Biochemist: The target is a lysozyme inhibitor from Gammaproteobacteria: MKYLSGFLLLLAFSRASWAGCDEVTSQCLVIDGQEERSESCEIAICANMNDYIVDVSLENGGTIFMRQDNQLQLIRVNGKQGIFIRPSPEKRDQTCYAMADKSLTYCLPDAVL

The starting minibinder is: EKNILAGASLEMIIAMYQNFVKEVLFFLKKNPSEENIDWAIEKFELLGKILKEQIEAYEKRQAQ

This is the structural model for those sequences.
Amino acid sequence: MKYLSGFLLLLAFSRASWAGCDEVTSQCLVIDGQEERSESCEIAICANMNDYIVDVSLENGGTIFMRQDNQLQLIRVNGKQGIFIRPSPEKRDQTCYAMADKSLTYCLPDAVL
Amino acid sequence: EKNILAGASLEMIIAMYQNFVKEVLFFLKKNPSEENIDWAIEKFELLGKILKEQIEAYEKRQAQ
Repeated sequence: MKYLSGFLLLLAFSRASWAGCDEVTSQCLVIDGQEERSESCEIAICANMNDYIVDVSLENGGTIFMRQDNQLQLIRVNGKQGIFIRPSPEKRDQTCYAMADKSLTYCLPDAVL
Repeated sequence: EKNILAGASLEMIIAMYQNFVKEVLFFLKKNPSEENIDWAIEKFELLGKILKEQIEAYEKRQAQ
């Protein structure tokens, strides 16, 4: 099992061999309408000369993917178009991404810029 | 308790800071207003404080 998964991972990592990456497990905030909850999340950040990538997996299946360079920023939340939003004053220290209609927002812990 | 900055290299600390500044600027380009500029000023102050803390933590690790 590990070797079959490792083969796919090797293909995925061939470009990343020149990138700096760091991974951490933390707690992410989920805002779904009026309700807020904390979920465990895995946060991966990779950088190279041209790109900066944030990739987040939440324990209940939610995802954030953000990639930016000097000209544009792409954000996906749960695989759909997302946006960077200004957090509420109570959460001003957190970085938040929402679905384009703002129906669902995920915020990273304040220790992640 | 674990966070992404606990063992971050100096290069990664700087890259994260630079890229978050770009992220705020992208937001301001799409959403120009005095209110958003005021927010961004406060956010940049916070980012500077976080950067200082991360550099101090890095220096402490190097001294050990």

All structures and binding changes here are computed predictions, unconfirmed by measurement. What does the binder substitution Asn36Tyr do?

Structural biologist: It gives a large predicted loss. Asn36, on the binder's second helix, hydrogen-bonds to target Arg86. A bulky ring may not fit there, but the variant cannot be placed reliably, so its contacts are unknown.

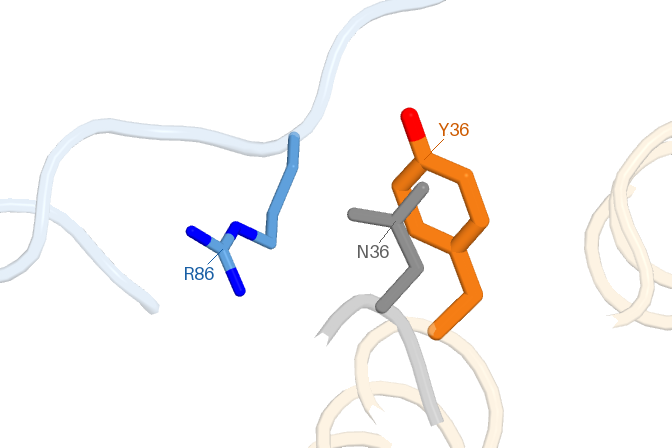
Asn36Tyr beside target Arg86, with the old side chain gray, the new one orange and target residues blue. In every panel, a dashed line is a polar contact in that particular model; some don't hold up in repeat predictions, and the text doesn't count them.

Biochemist: And Lys43Leu, on the same helix?

Structural biologist: A large loss is predicted here too. Lysine hydrogen-bonds to the backbone of target Arg92, which leucine's side chain cannot do. That may be the cause, though the new binding arrangement is uncertain.

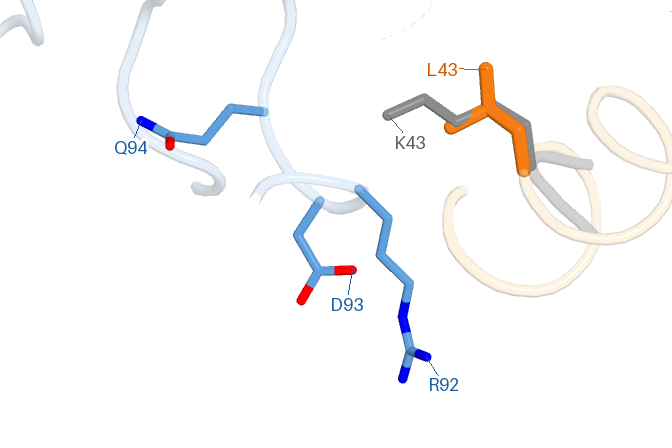
Lys43Leu overlaid on the baseline pose, near target Arg92, Asp93 and Gln94.

Biochemist: What about Phe27Gln, on the first helix?

Structural biologist: Again a large predicted loss, with no dependable structure. Binder Phe27 rests against target Phe84, and a polar amide probably replaces that aromatic contact poorly. The starting design remains the baseline.

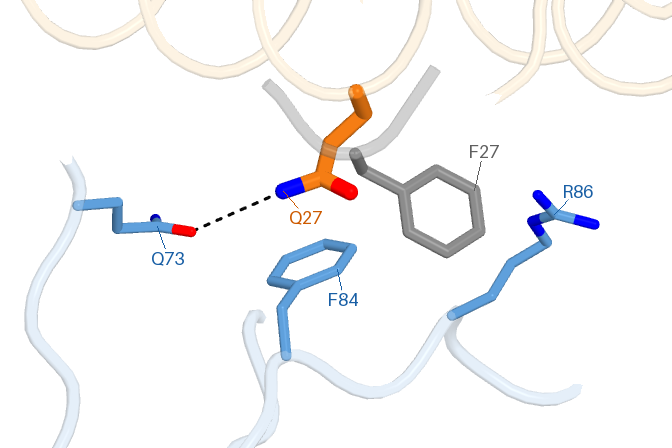
Phe27Gln with target Gln73, Phe84 and Arg86.

Biochemist: How does Asn3Ser fare, in the binder's opening loop?

Structural biologist: It brings a predicted gain and becomes the baseline. Asparagine only grazes target Ala111 and serine has no lasting partner, so local contacts don't explain it. Elsewhere, binder Met12 picks up target Gly20 and binder Ala15 meets target Ala47 and Asn48, while side-chain hydrogen bonds to target Gln68 and Gln73 disappear.

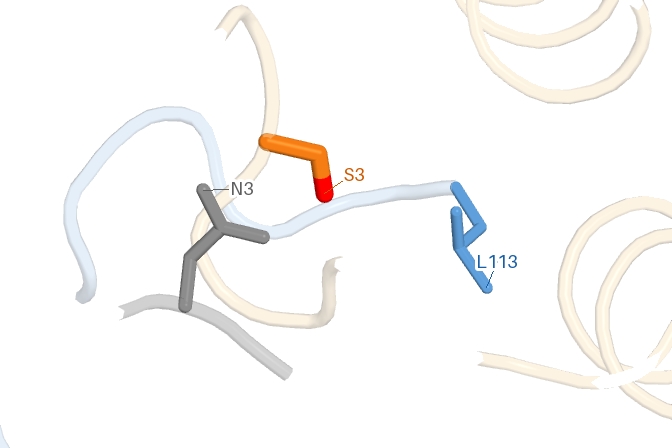
Asn3Ser near target Leu113, with the old binder overlaid on the new pose.

Biochemist: With Ser3 in place, what does Glu11Ile do?

Structural biologist: The result is a predicted loss. This first-helix glutamate lies against target Ala19, whereas isoleucine holds no consistent contact. The added hydrophobic surface apparently finds nothing to cover.

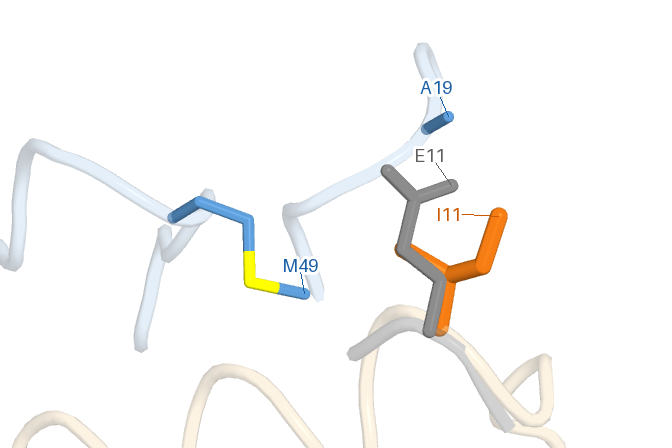
Glu11Ile with target Ala19 and Met49.

Biochemist: And Asn19Leu together with Trp39Met?

Structural biologist: That design shows a large predicted loss. Binder Asn19 hydrogen-bonds to the backbone of target Asn48 and touches Tyr52, while binder Trp39 covers target Phe84, Arg86 and Pro87. Removing either the amide or the broad ring could hurt, but the effects aren't separated and the new complex is unreliable.

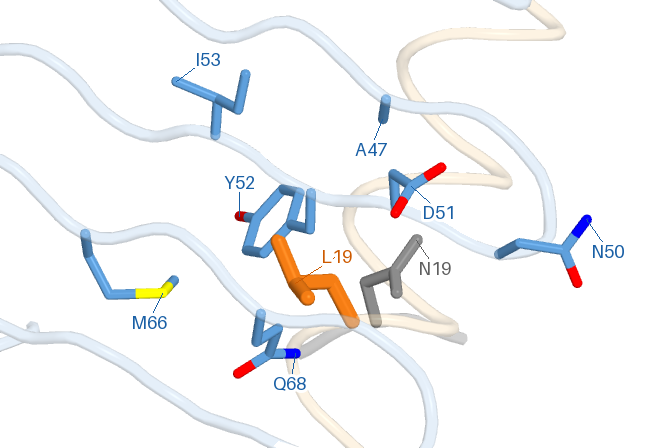
Asn19Leu overlaid on the baseline pose, near target Asn50, Tyr52 and Gln68.

Biochemist: What about Met12Pro with Glu23Val, both in the first helix?

Structural biologist: A large loss is predicted. Proline keeps methionine's contact with target Gly20 but drops Cys21 and Ile45. Valine touches target Gln68 and Phe84 but lacks glutamate's hydrogen bond to Tyr97, and binder Phe26 loses much of its packing. Proline may also distort the helix, though neither substitution can be blamed alone.

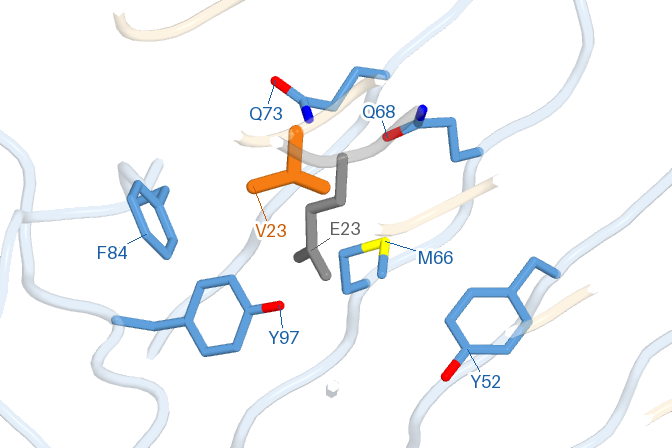
Glu23Val with target Gln68, Phe84 and Tyr97.

Biochemist: How does Asn19Gln compare with the baseline?

Structural biologist: Predicted binding is about the same, so asparagine stays. Glutamine preserves the bond to the target's Asn48 backbone and adds others to the Met49 backbone and Gln68. A longer amide seems to fit, without evident benefit from the extra bonds.

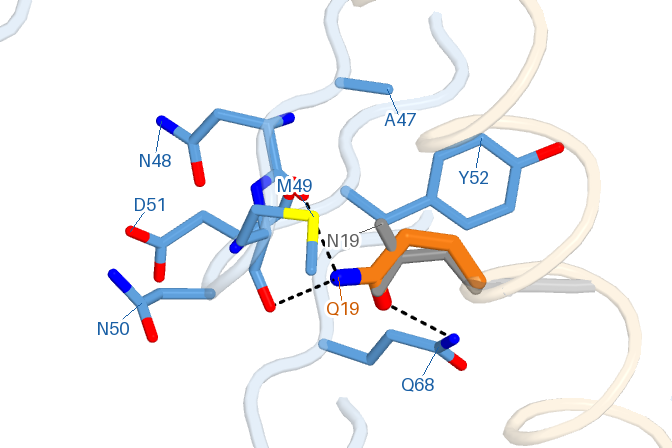
Asn19Gln with target Asn48, Met49, Tyr52 and Gln68.

Biochemist: And Phe26Leu?

Structural biologist: Essentially no change is predicted, and it isn't kept. The first-helix ring lies across target Gln68, Gln71, Leu72 and Gln73, while leucine only brushes Gln73. New contacts may compensate, including binder Phe27 with target Ile85 and binder Trp39 with the target's Arg92 backbone.

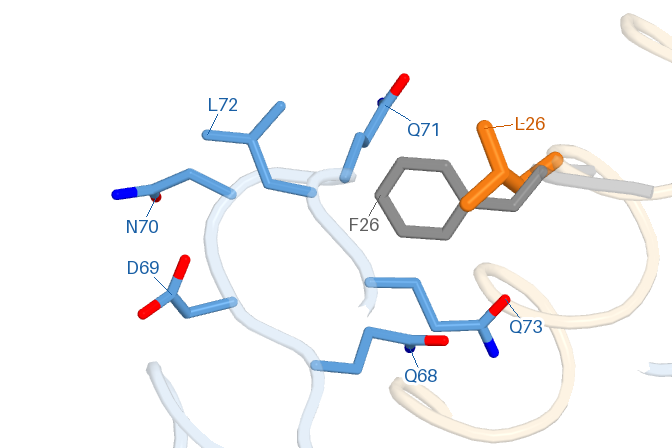
Phe26Leu with target Gln68, Gln71, Leu72 and Gln73.

Biochemist: What happens with Ala8Lys plus Asn36Glu?

Structural biologist: They produce a large predicted loss. Ala8, in the binder's loop, has no stable partner, while binder Asn36 bonds to target Arg86. Glutamate might seem a natural match for arginine, but without a trustworthy structure or separate variants, the cause stays open.

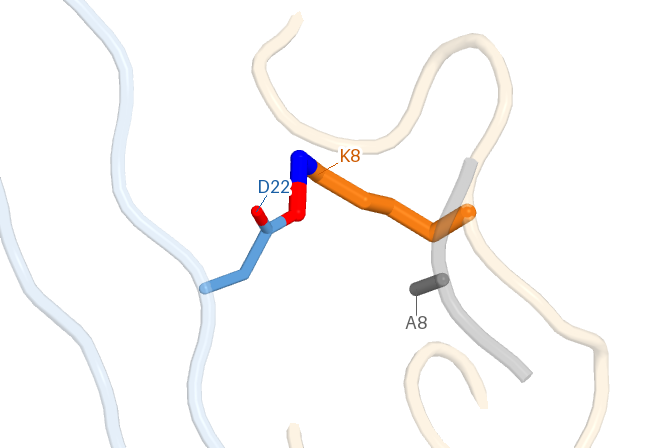
Ala8Lys beside target Asp22.

Biochemist: What about Ala15Thr, in the first helix?

Structural biologist: Predicted binding holds level, so alanine stays. Threonine trades target Ala47 and Asn48 for Tyr52. Elsewhere, hydrogen bonds to target Gln68 and Gln73 return, while binder Met12 loses some packing and binder Asn19 loses its bond to target Asn48. These shifts may cancel.

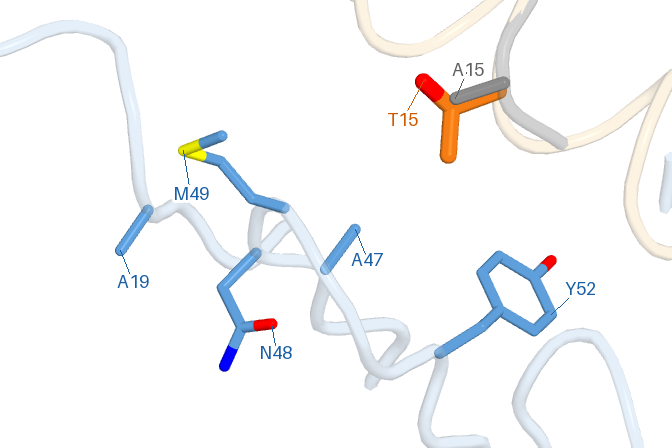
Ala15Thr with target Ala47, Asn48 and Tyr52.

Biochemist: And Phe20Arg, further along that helix?

Structural biologist: This gives a large predicted gain and becomes the baseline. Phenylalanine only skims target Tyr52 and Val112. Arginine hydrogen-bonds to target Thr95, forms a salt bridge with Asp110 and lies against Leu113. Binder Lys43 and Leu46 also engage target Asp110, suggesting that a long, positive side chain helps bring this acidic site into the interface.

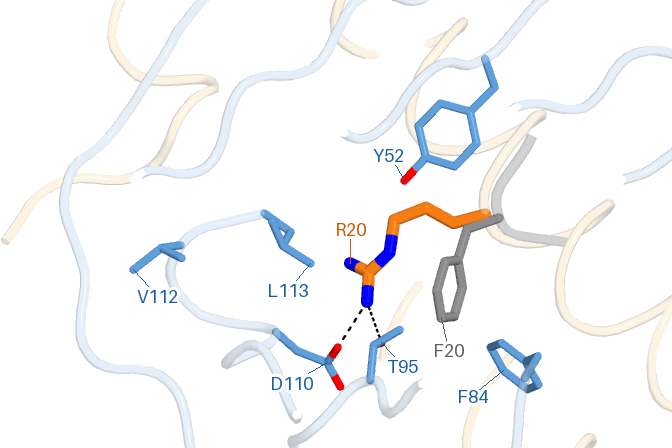
Phe20Arg with target Thr95, Asp110 and Leu113.

Biochemist: From there, what do Met16Val and Gln18Tyr do together?

Structural biologist: They yield a predicted gain, and both first-helix substitutions join the baseline. Valine makes only glancing contacts where methionine sat against target Ile45 and Leu113. Tyrosine settles against target Met49, which glutamine hardly reached. Aromatic rings generally pair well with methionine, but the credit cannot be assigned to either substitution alone.

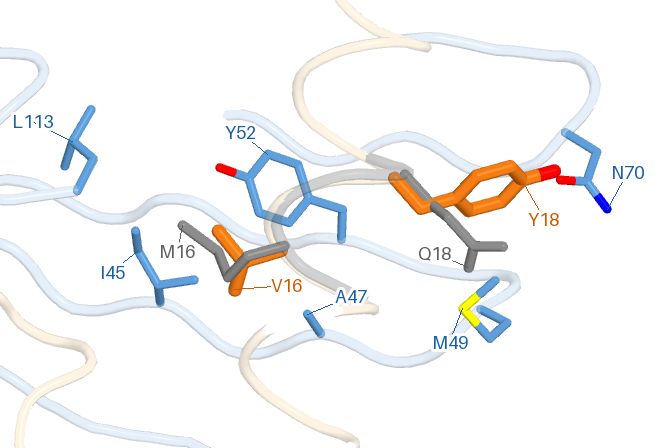
Met16Val and Gln18Tyr with target Ile45, Met49 and Leu113.

Biochemist: How does Asn36Lys fare?

Structural biologist: It comes out as a predicted loss. The hydrogen bond to target Arg86 gives way to a marginal contact, and binder Trp39 loses target Pro87. Charge repulsion may contribute, but the losses in the tyrosine and glutamate designs suggest a broader preference for a small, neutral hydrogen-bonding group.

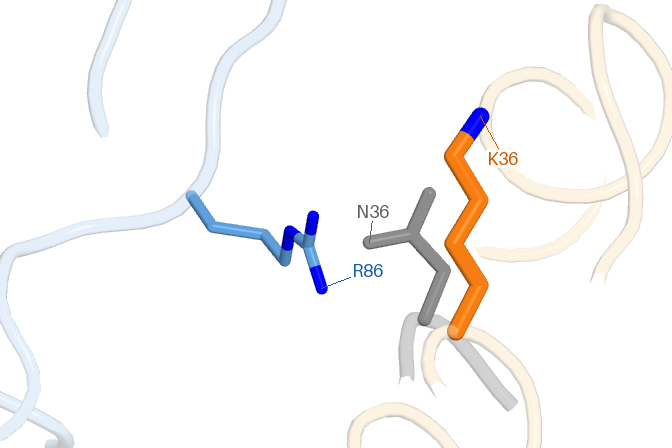
Asn36Lys beside target Arg86.

Biochemist: What about Tyr18Trp?

Structural biologist: The prediction is effectively unchanged, and tyrosine stays. Tryptophan also rests against target Met49 and adds a hydrogen bond to its backbone, so either ring appears to serve.

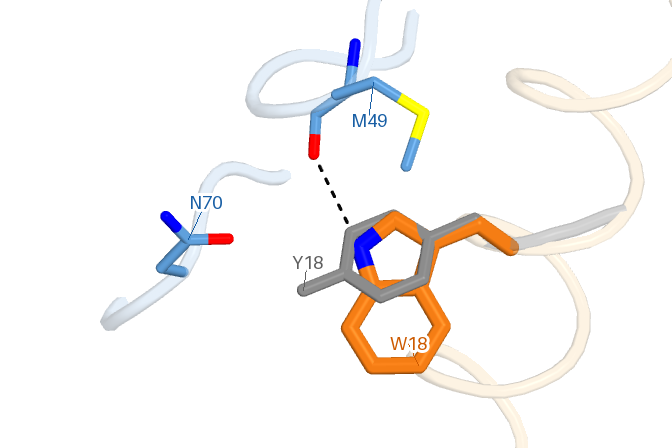
Tyr18Trp with target Met49 and Asn70.

Biochemist: And Asn19His?

Structural biologist: Neither gain nor loss is predicted, so the baseline stands. Histidine retains the contacts with target Asn48 and Tyr52 and adds Asp51, while binder Phe26 slips from target Gln71 and Leu72. As with glutamine, another hydrogen-bonding side chain seems acceptable here.

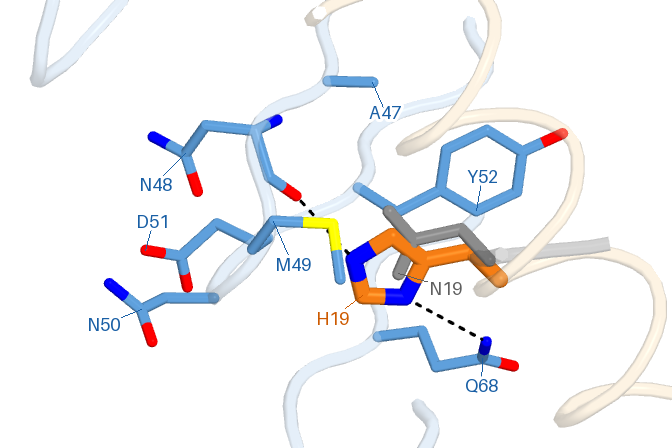
Asn19His with target Asn48, Asp51, Tyr52 and Gln68.

Biochemist: What does Glu35Asp do, on the second helix?

Structural biologist: It leaves predicted binding much the same and isn't carried forward. Both acids form a salt bridge with target Arg86, so the shorter reach is apparently enough.

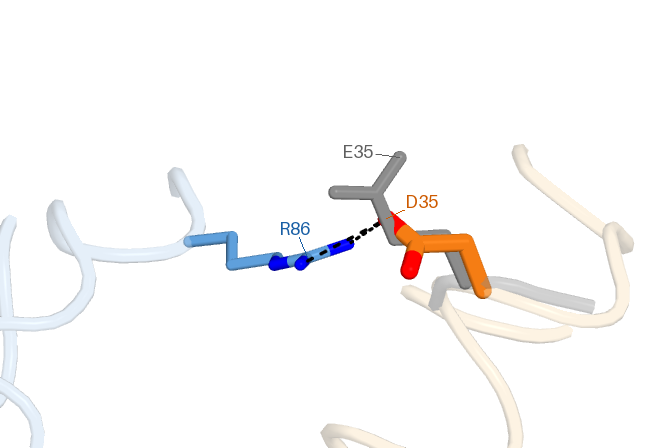
Glu35Asp beside target Arg86.

Biochemist: And Arg20Tyr?

Structural biologist: That brings a large predicted loss. Tyrosine keeps the contacts with target Thr95 and Leu113 and adds Phe84, but the salt bridge to Asp110 is gone. Since phenylalanine also trails arginine, charge probably matters here, although binder Ile4 also shifts and loses its backbone hydrogen bond with target Val112.

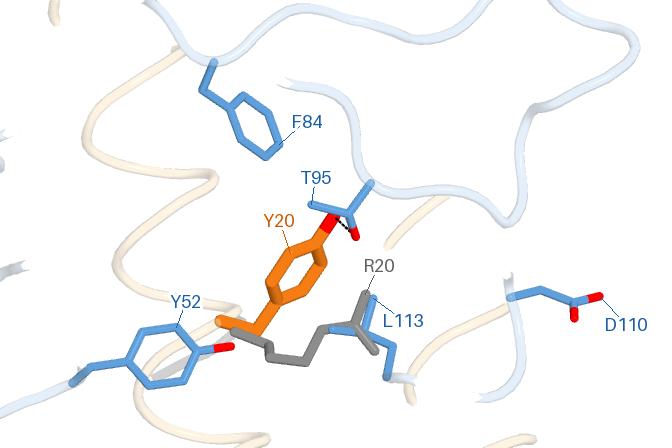
Arg20Tyr with target Phe84, Thr95, Asp110 and Leu113.

Biochemist: Which design ranks best overall?

Structural biologist: The one carrying Asn3Ser, Met16Val, Gln18Tyr and Phe20Arg, with a large predicted gain over the start: EKSILAGASLEMIIAVYYNRVKEVLFFLKKNPSEENIDWAIEKFELLGKILKEQIEAYEKRQAQ

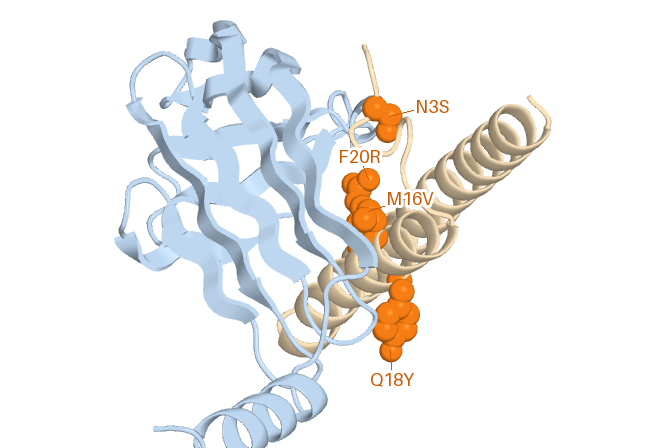
The final complex, with the target pale blue, the binder pale orange and side chains that differ from the start as orange spheres.

Biochemist: What does this target want from a binder?

Structural biologist: The predictions most clearly favor arginine at binder position 20, joining binder Lys43 at target Asp110. Around target Phe84 and Arg86, they favor an aromatic ring at binder position 27 and asparagine at 36, with either acid accepted at 35. Binder Trp39 covers the same patch, binder Glu23 bonds to target Tyr97, and binder Met12 meets target Gly20, though evidence for keeping these comes only from paired substitutions.

Binder Ile4 adds broad packing from the loop. Position 18 accepts tyrosine or tryptophan against target Met49, position 19 accepts asparagine, glutamine or histidine, and position 26 tolerates leucine. The predictions disfavor uncharged rings at 20, tyrosine or lysine at 36, glutamine at 27, and aliphatic replacements for binder Glu11 or Lys43.